Target, YfiR family protein from Rhodocyclales: MSFFRLLTLLCAFLLSGLPGRPVLAADLGVQTGRTLAGIIGYARWPVEPSYFRLCTAGYLAYLPGNGASLAPLLDRKLLIRDVTDLSAGWENGCDIIYMGALPLALQRQVIKMASGRPLLSVTEGDLECTAGSMFCLHAVDGEIGLLANLDAISRGSVRISPKVLQLVRRRQETSSEKSSPGARAQPRQVAP
Starting binder, a minibinder of 64 residues: MDYLIEKLENGIVTKVWAVDTLKEAIEFLRENITEDSKYILMDDDGMYVDVDKEYYEKMEKIFN

Predicted complex (target, then binder):
């Protein structure tokens, strides 16, 4: 007999995998669409396009459905083109380049080809945001996070409003939303 | 242009700077923001954001 010492060979308490907090819909495609719409809404092209041309490259883990979650949020029509040949000529037909899962060297090549053109660049495949895209997306605990490359933004001809920084506040909602939105609405400016 | 950075003291704009890029604006704030300072960062369309120390610390996390 012996069973002395029931030791604790505890079961491993299910190491738990409790994924983060899924308070609301955790659809990455919806969150990505909202984030992109915010970025695009705070971007200014040297000649404003009458409709947006979104070029995509690589596998889009965060934006499934070929941009279906983005198009309804824009104030202009969205045309989407998957770029399957990155060797030349693609950049003239784009206002935005969205890169999915591509090797970093290929991402750098895409950015180099886009250089000097008014392209807004976003990638989901550059965790440190160092390959030259203006914005980088990543998923953490079911939520989309945003990084920005100030050097890339400064070198590009698509200008970015400082209001883009408000996208960060939505990500840090854990501190609650005690602000009062109405009284601090932005003033309307009427240009002469 | 460009961007304007306006310093507020007691709710009144007391100083204004113009910079050419968002990077320059963020670098200015990094060097000048203090516990008591308040700034407005504005673009040439009149879109703006209020920046105090707490907000600067949040936004700094997104820059590489």
């Amino acid at each position: 007999m012996s069973f002395f010492r029931l030791l604790t060979l505890l079961c491993a308490f299910l190491l738990s995998g409790l994924p983060g907090r899924p308070v609301l819909a955790a659809d990455l495609g919806v969150q990505t669409g909202r984030t992109l719409a915010g970025i695009i809404g705070y971007a200014r092209w040297p000649v404003e396009p009458s409709y947006f041309r979104l070029c995509t490259a690589g596998y889009l883990a965060y934006l499934p459905g070929n941009g279906a979650s983005l198009a309804p949020l824009l104030d202009r029509k969205l045309l989407i083109r998957d770029v399957t040949d990155l060797s030349a000529g693609w950049e003239n037909g784009c206002d935005i380049i969205y890169m999915g899962a591509l090797p970093l060297a290929l991402q750098r090549q895409v950015i180099k080809m886009a250089s000097g053109r008014p392209l807004l660049s976003v990638t989901e495949g550059d965790l440190e945001c160092t390959a030259g895209s203006m914005f980088c997306l990543h998923a953490v605990d079911g939520e989309i996070g945003l990084l920005a490359n100030l050097d890339a933004i400064s070198r590009g001809s698509v200008r970015i409003s400082p209001k883009v920084l408000q996208l960060v506040r939505r990500r840090q909602e854990t501190s609650s939303e005690k602000s009062s939105p109405g009284a601090r609405a932005q003033p309307r400016q009427v240009a002469p | 242009m460009d961007y304007l950075i306006e310093k507020l003291e007691n709710g009144i704009v007391t100083k204004v700077w113009a910079v050419d890029t968002l990077k320059e604006a963020i670098e200015f704030l990094r060097e000048n923001i203090t516990e008591d300072s308040k700034y407005i960062l504005m673009d040439d369309d009149g879109m703006y954001v209020d920046v105090d120390k707490e907000y600067y610390e949040k936004m700094e996390k997104i820059f590489n």

Every structure and every outcome described here is a computed prediction; none has been measured in an experiment.

## Step 1: V to F at position 49

V49 sits on the binder's fourth strand, where its small hydrophobic side chain rests against the target's P162. If the substitution is V to F, does a bigger hydrophobic group grip that proline more firmly?

Result: The variant ranks far worse, and the starting design remains the parent. The model no longer finds a placement it trusts, so there are no new contacts to read. Phenylalanine is much larger than valine, and a likely reason is that this spot lacks room for it.

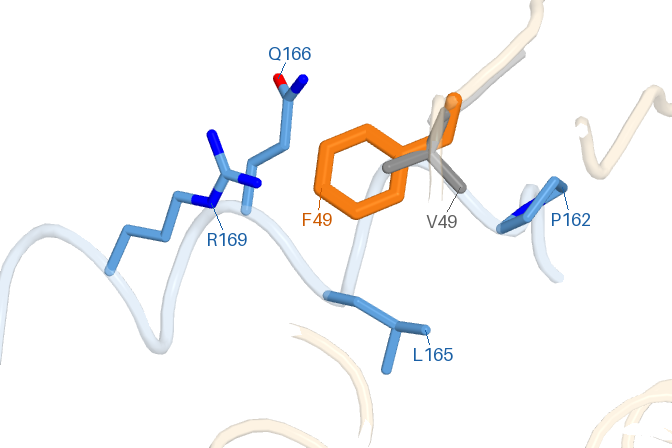
V to F at position 49, modelled onto the earlier design's pose near P162, L165, Q166 and R169, with the old side chain gray, the new one orange and the target's residues blue. The close-ups each come from a single predicted structure, whose polar contacts are dashed; the text goes by what most predictions agree on, which may be fewer bonds.

## Step 2: M to H at position 47, Y to I at position 48

Both residues belong to the loop before strand 4. M47 lies against the target's Y42 and K163, while Y48 only grazes K163. What follows when M47 becomes histidine and Y48 becomes isoleucine?

Result: Together they make a poorer predicted binder, so the parent is unchanged. Again the model commits to no clear pose. Histidine is more polar than methionine and may suit the M47 site less well, but the two substitutions were not separated.

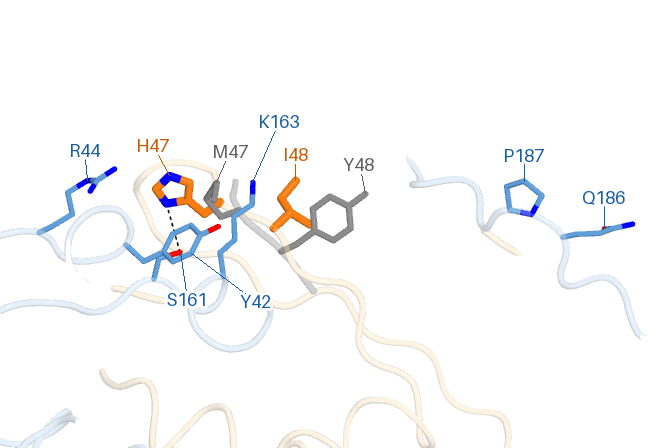
M to H at position 47 and Y to I at position 48, with target residues Y42, R44, S161, K163, Q186 and P187.

## Step 3: N to I at position 64

N64 is the binder's last residue. Its side chain hydrogen-bonds to the backbone of the target's E128 and C129, and its own backbone pairs with that of A148. Can a purely hydrophobic side chain replace one that makes hydrogen bonds?

Result: This one ranks better and becomes the parent. The side-chain hydrogen bonds disappear, the backbone pairing with A148 stays, and I64 now lies against L147. Elsewhere, the binder's E6 gains a salt bridge with R188, and L22 reaches I160. The probable reason is that isoleucine offers L147 a hydrophobic partner, which asparagine does not.

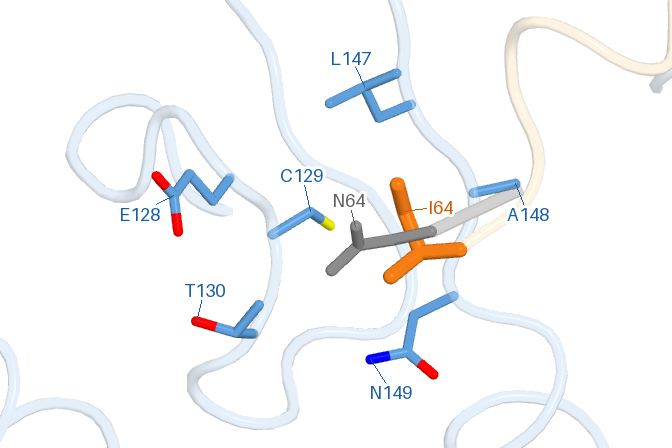
N to I at position 64, with target residues E128, C129, T130, L147, A148 and N149.

## Step 4: D to L at position 43

On strand 3, D43 hydrogen-bonds to the target's S161 and also touches P162. Would leucine, with no charge and more hydrophobic surface, serve better beside that proline?

Result: The variant is a far poorer predicted binder, and the I64 design stays the parent. No dependable pose emerges. Leucine cannot hydrogen-bond to S161 through its side chain, which may contribute, though the model does not show whether that accounts for so large a drop.

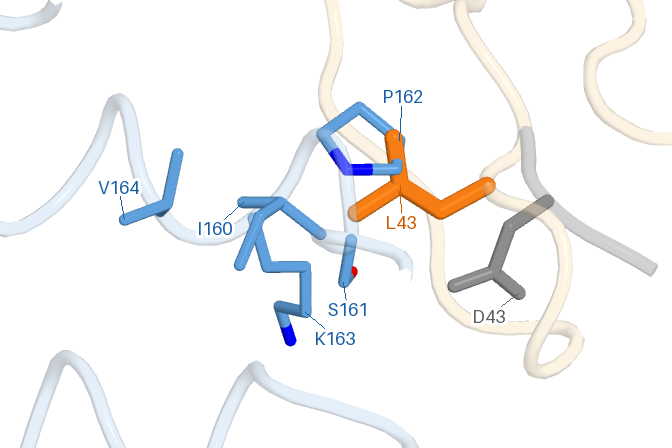
D to L at position 43, modelled onto the earlier design's pose, with target residues I160, S161, P162, K163 and V164.

## Step 5: L to W at position 41, D to M at position 43

Strand 3 is tested again, now at two places. L41 rests on P162; D43 still has its hydrogen bond to S161 and its contact with P162. What if L41 becomes tryptophan while D43 becomes methionine?

Result: The pair ranks better, and both substitutions are carried forward. The whole pose shifts. W41 keeps to P162, while M43 spreads over R44, R159, I160, S161 and P162. M47 and V49 gain contacts with S161 and K163 respectively, but E6 loses its salt bridge with R188. The broader contact of M43 is a plausible source of the gain, yet W41 arrived with it and the credit cannot be divided. At least the hydrogen bond from D43 proves dispensable in this setting.

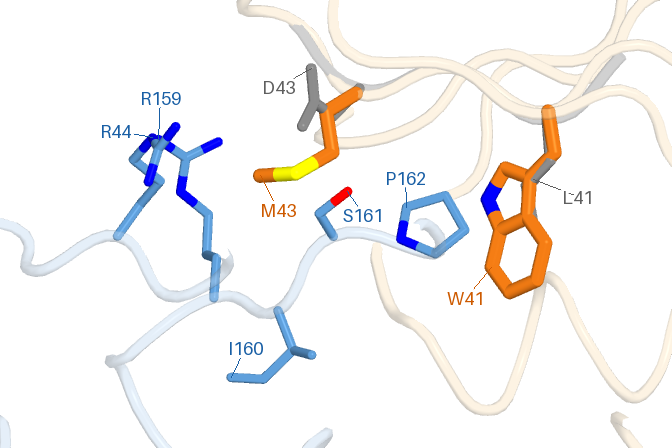
L to W at position 41 and D to M at position 43, with the old binder laid onto the new pose and target residues R44, R159, I160, S161 and P162.

## Step 6: Y to P at position 48

Y48, in the loop, still makes only slight contact with K163. Does anything change if this large aromatic residue gives way to proline?

Result: It does: the variant is a better predicted binder and the new parent. P48 itself touches K163 as lightly as Y48 did, so the local contacts do not explain the improvement. The gains lie elsewhere, with V16 meeting V190 and P192, and K58 hydrogen-bonding to the backbone of V168. Position 48 apparently has no need of a large ring.

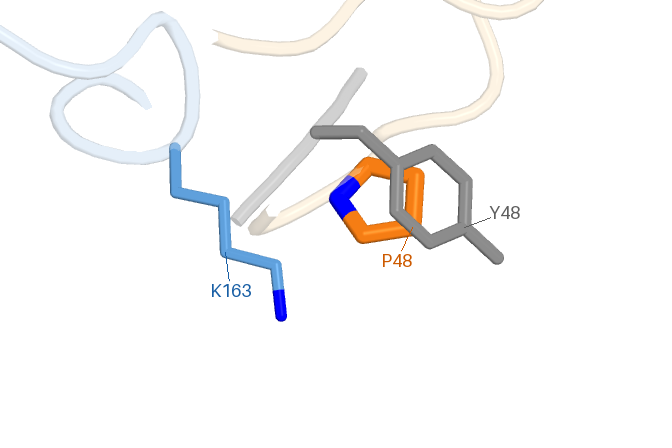
Y to P at position 48, with target residue K163.

## Step 7: D to T at position 20, F to Y at position 63

D20, in a loop, forms a salt bridge with the target's R188. F63, in the loop at the binder's end, sits among A148, L150, V164 and L165. How do threonine at 20 and tyrosine at 63 fare together?

Result: The double variant ranks far worse; the parent stands. T20 holds no steady contact, Y63 keeps all its neighbors except V164, and Y55 and K58 each lose a contact. Threonine carries no charge to pair with R188, a likely part of the loss, but the share due to Y63 is unknown.

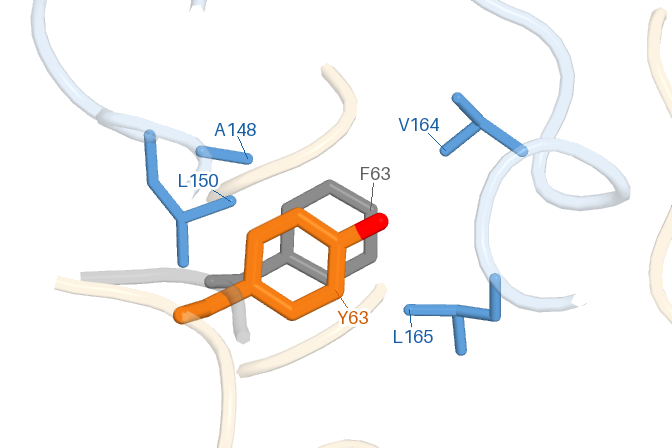
F to Y at position 63, with target residues A148, L150, V164 and L165.

## Step 8: W to L at position 41, M to R at position 59

The first substitution restores the original leucine where W41 rests on P162. The second is on helix 2, where M59 only brushes L165. What does a long, positively charged side chain do there?

Result: The combination ranks better and becomes the parent. L41 still meets P162. R59 forms a salt bridge with E173, hydrogen-bonds to the backbone of L165 and lies along V168. Y3 and L22 gain contacts with I160, while Y55 gives up P162. Opposite charges at R59 and E173 offer a sensible reason, although the return of L41 may also matter.

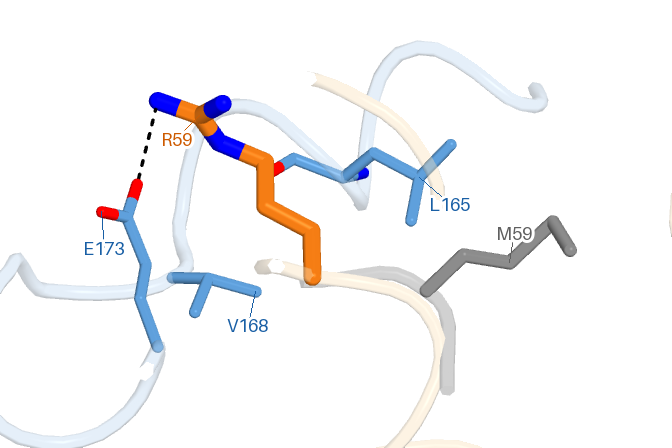
M to R at position 59, with the old binder laid onto the new pose and target residues L165, V168 and E173.

## Step 9: K to H at position 23, E to I at position 60

K23, on helix 1, touches L150 and forms a salt bridge with D151. E60, on helix 2, barely meets L165. Can histidine stand in for the lysine while isoleucine replaces the glutamate?

Result: The pair is a far poorer predicted binder and is dropped. H23 keeps L150 but has only a hydrogen bond to D151, and I60 now rests on L165. Y3 and L22 both lose I160. Histidine is less reliably charged than lysine, so weaker pairing with D151 may contribute; I60 cannot be cleared of blame.

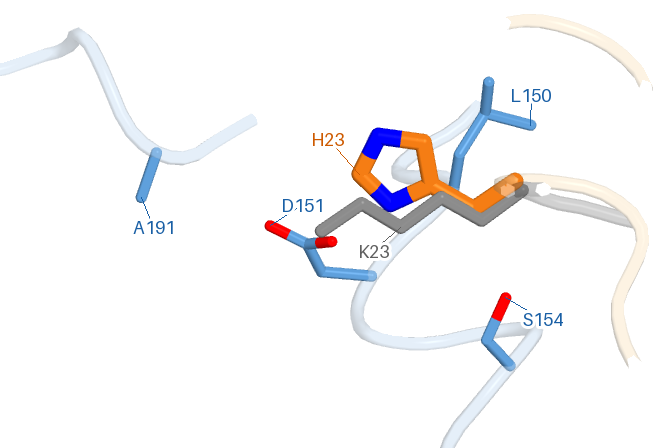
K to H at position 23, with target residues L150, D151, S154 and A191.

## Step 10: Y to Q at position 3, E to W at position 24

Y3, on strand 1, hydrogen-bonds to the backbone of I160 and lies against I160 and P162. E24, on helix 1, scarcely touches A185. What if the first becomes glutamine and the second tryptophan?

Result: The variant ranks far worse, leaving the parent in place, and the model offers no pose to rely on. Glutamine lacks the aromatic surface Y3 presents to I160 and P162, which may be one cause. The bulky W24 may be another.

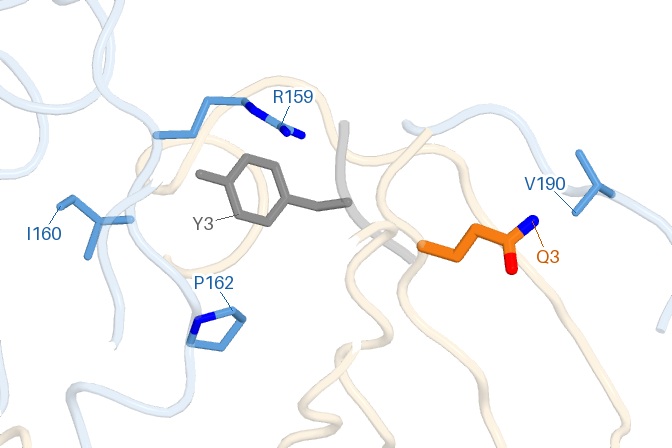
Y to Q at position 3, modelled onto the earlier design's pose, with target residues R159, I160, P162 and V190.

## Step 11: M to Q at position 47, K to L at position 61

M47 now contacts Y42, R44, S161 and K163, and K61 on helix 2 lies against E177. Does the interface tolerate glutamine at 47 and leucine at 61?

Result: Far worse is the ranking, and neither substitution is kept. Q47 only skims the four residues M47 held, L61 makes faint contacts with L147, S176 and K178, and R59 loses its salt bridge with E173. Glutamine's greater polarity may suit the M47 site poorly, as histidine's may have, but L61 came along too.

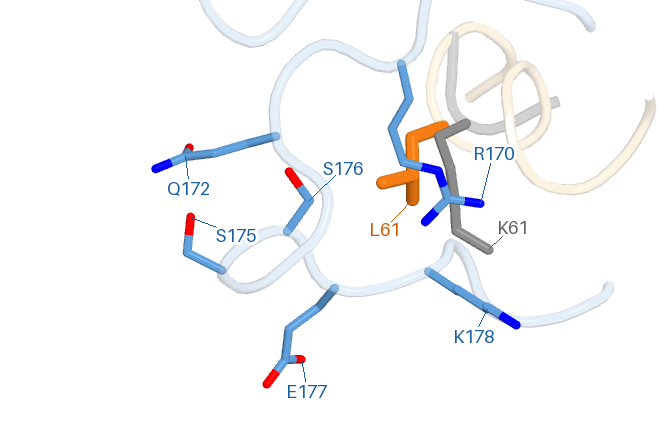
K to L at position 61, with target residues R170, Q172, S175, S176, E177 and K178.

## Step 12: E to Y at position 27, M to I at position 42

Neither residue does much in the parent: E27, on helix 1, lightly touches G182, A183 and R184, and M42, on strand 3, lightly touches P162. Are such positions free to become tyrosine and isoleucine?

Result: Not as a pair, since this is a far poorer predicted binder and the parent holds. No credible pose appears, and the slight contacts beforehand do not explain the size of the fall.

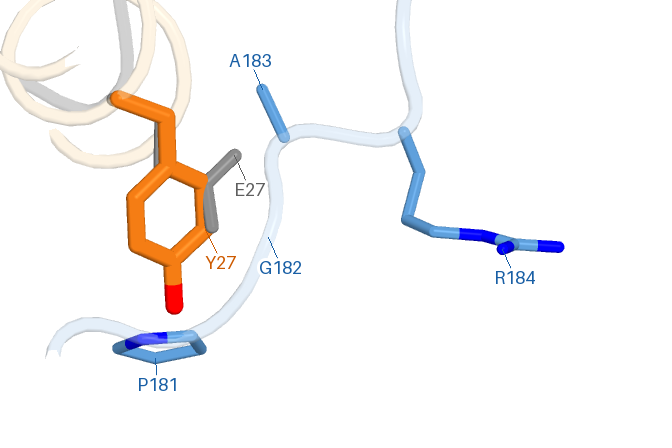
E to Y at position 27, modelled onto the earlier design's pose, with target residues P181, G182, A183 and R184.

## Step 13: M to K at position 42, K to E at position 61

M42 still grazes P162, and K61 still rests on E177. What if 42 gains a positive charge while 61 swaps its positive charge for a negative one?

Result: The ranking is about the same, so the parent is retained. K42 grazes P162 as before. E61 leaves E177 for a faint touch on L147, in keeping with like charges repelling, and R59 again loses its salt bridge with E173. That loss alone therefore need not lower the ranking.

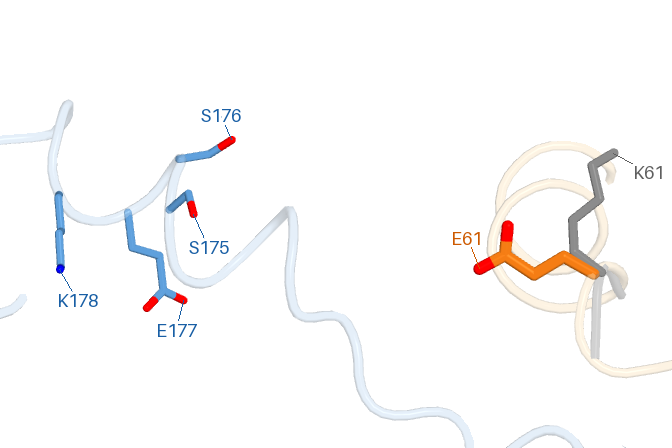
K to E at position 61, with target residues S175, S176, E177 and K178.

## Step 14: W to H at position 17

W17, on strand 2, spreads over P187, R188 and Q189. How much depends on that broad aromatic surface?

Result: Little, by this prediction: the variant ranks level with the parent, which stays. H17 finds no steady contact, and V16 loses its backbone pairing with V190. Histidine's smaller ring fits the lost contact, but nothing in the model shows why the ranking holds.

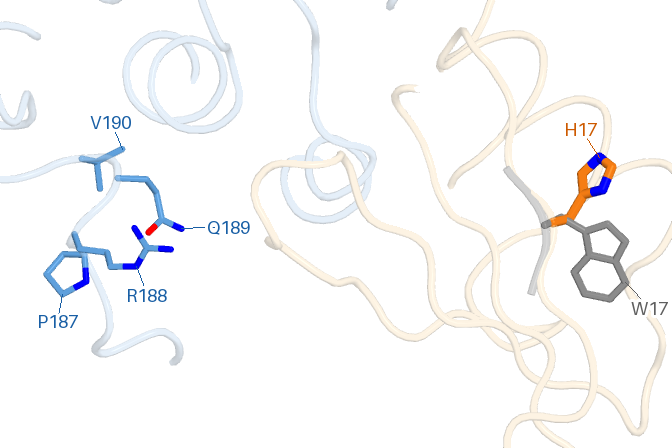
W to H at position 17, with target residues P187, R188, Q189 and V190.

## Step 15: T to S at position 21

T21, in the loop before helix 1, rests on S154. Is its extra methyl group needed?

Result: Apparently not, as the ranking barely moves and the parent is kept. S21 touches S154 more lightly, as its smaller size would suggest, while I64 trades C129 and N149 for L147.

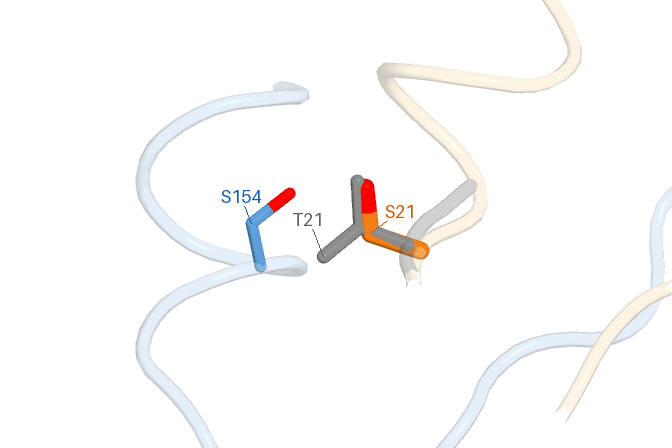
T to S at position 21, with target residue S154.

## The final design

The best design is the parent from step 8. It differs from the start by M43, P48, R59 and I64, and it ranks far better.

Final binder: MDYLIEKLENGIVTKVWAVDTLKEAIEFLRENITEDSKYILMMDDGMPVDVDKEYYEKREKIFI

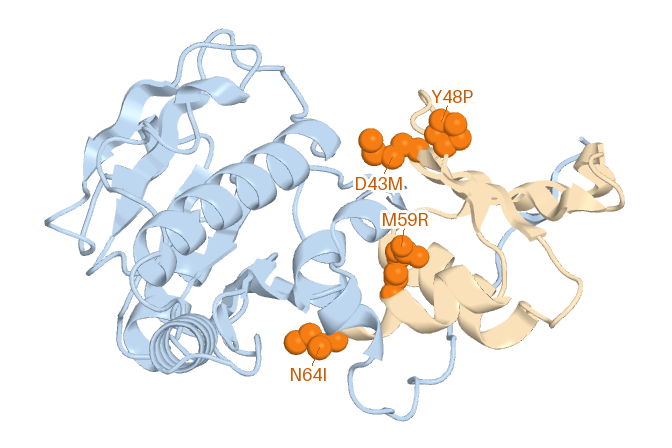
The whole final complex, with the target pale blue, the binder pale orange and the side chains that differ from the start shown as orange spheres.

## What this target wants from a binder

The predictions favor hydrophobic side chains against the target's P162 and its surroundings: V49, kept small, and leucine or tryptophan at 41. At 43, methionine appears in the improved designs, whereas leucine did badly in an earlier parent, so hydrophobicity alone is not enough. M47 is best left alone, since both polar replacements came with losses, though each had a companion.

At the binder's end, I64 is the clearest gain, adding hydrophobic contact while its backbone pairs with the target's. F63 fills a neighboring hydrophobic site and is worth keeping, though its tyrosine variant was never tested alone.

Charge seems useful where it meets its opposite: K23 with D151, and R59 with E173. Both lessons are tentative, because K23 was changed only alongside E60, and R59's salt bridge can vanish without a clear penalty. Y3, aromatic and able to hydrogen-bond, also looks worth preserving.

Positions 17 and 21 tolerate the single substitutions tried, and P48 helps without a strong contact of its own. What to avoid is extra bulk at 49, leucine at 43, and the assumption that a lightly touching residue can be changed freely.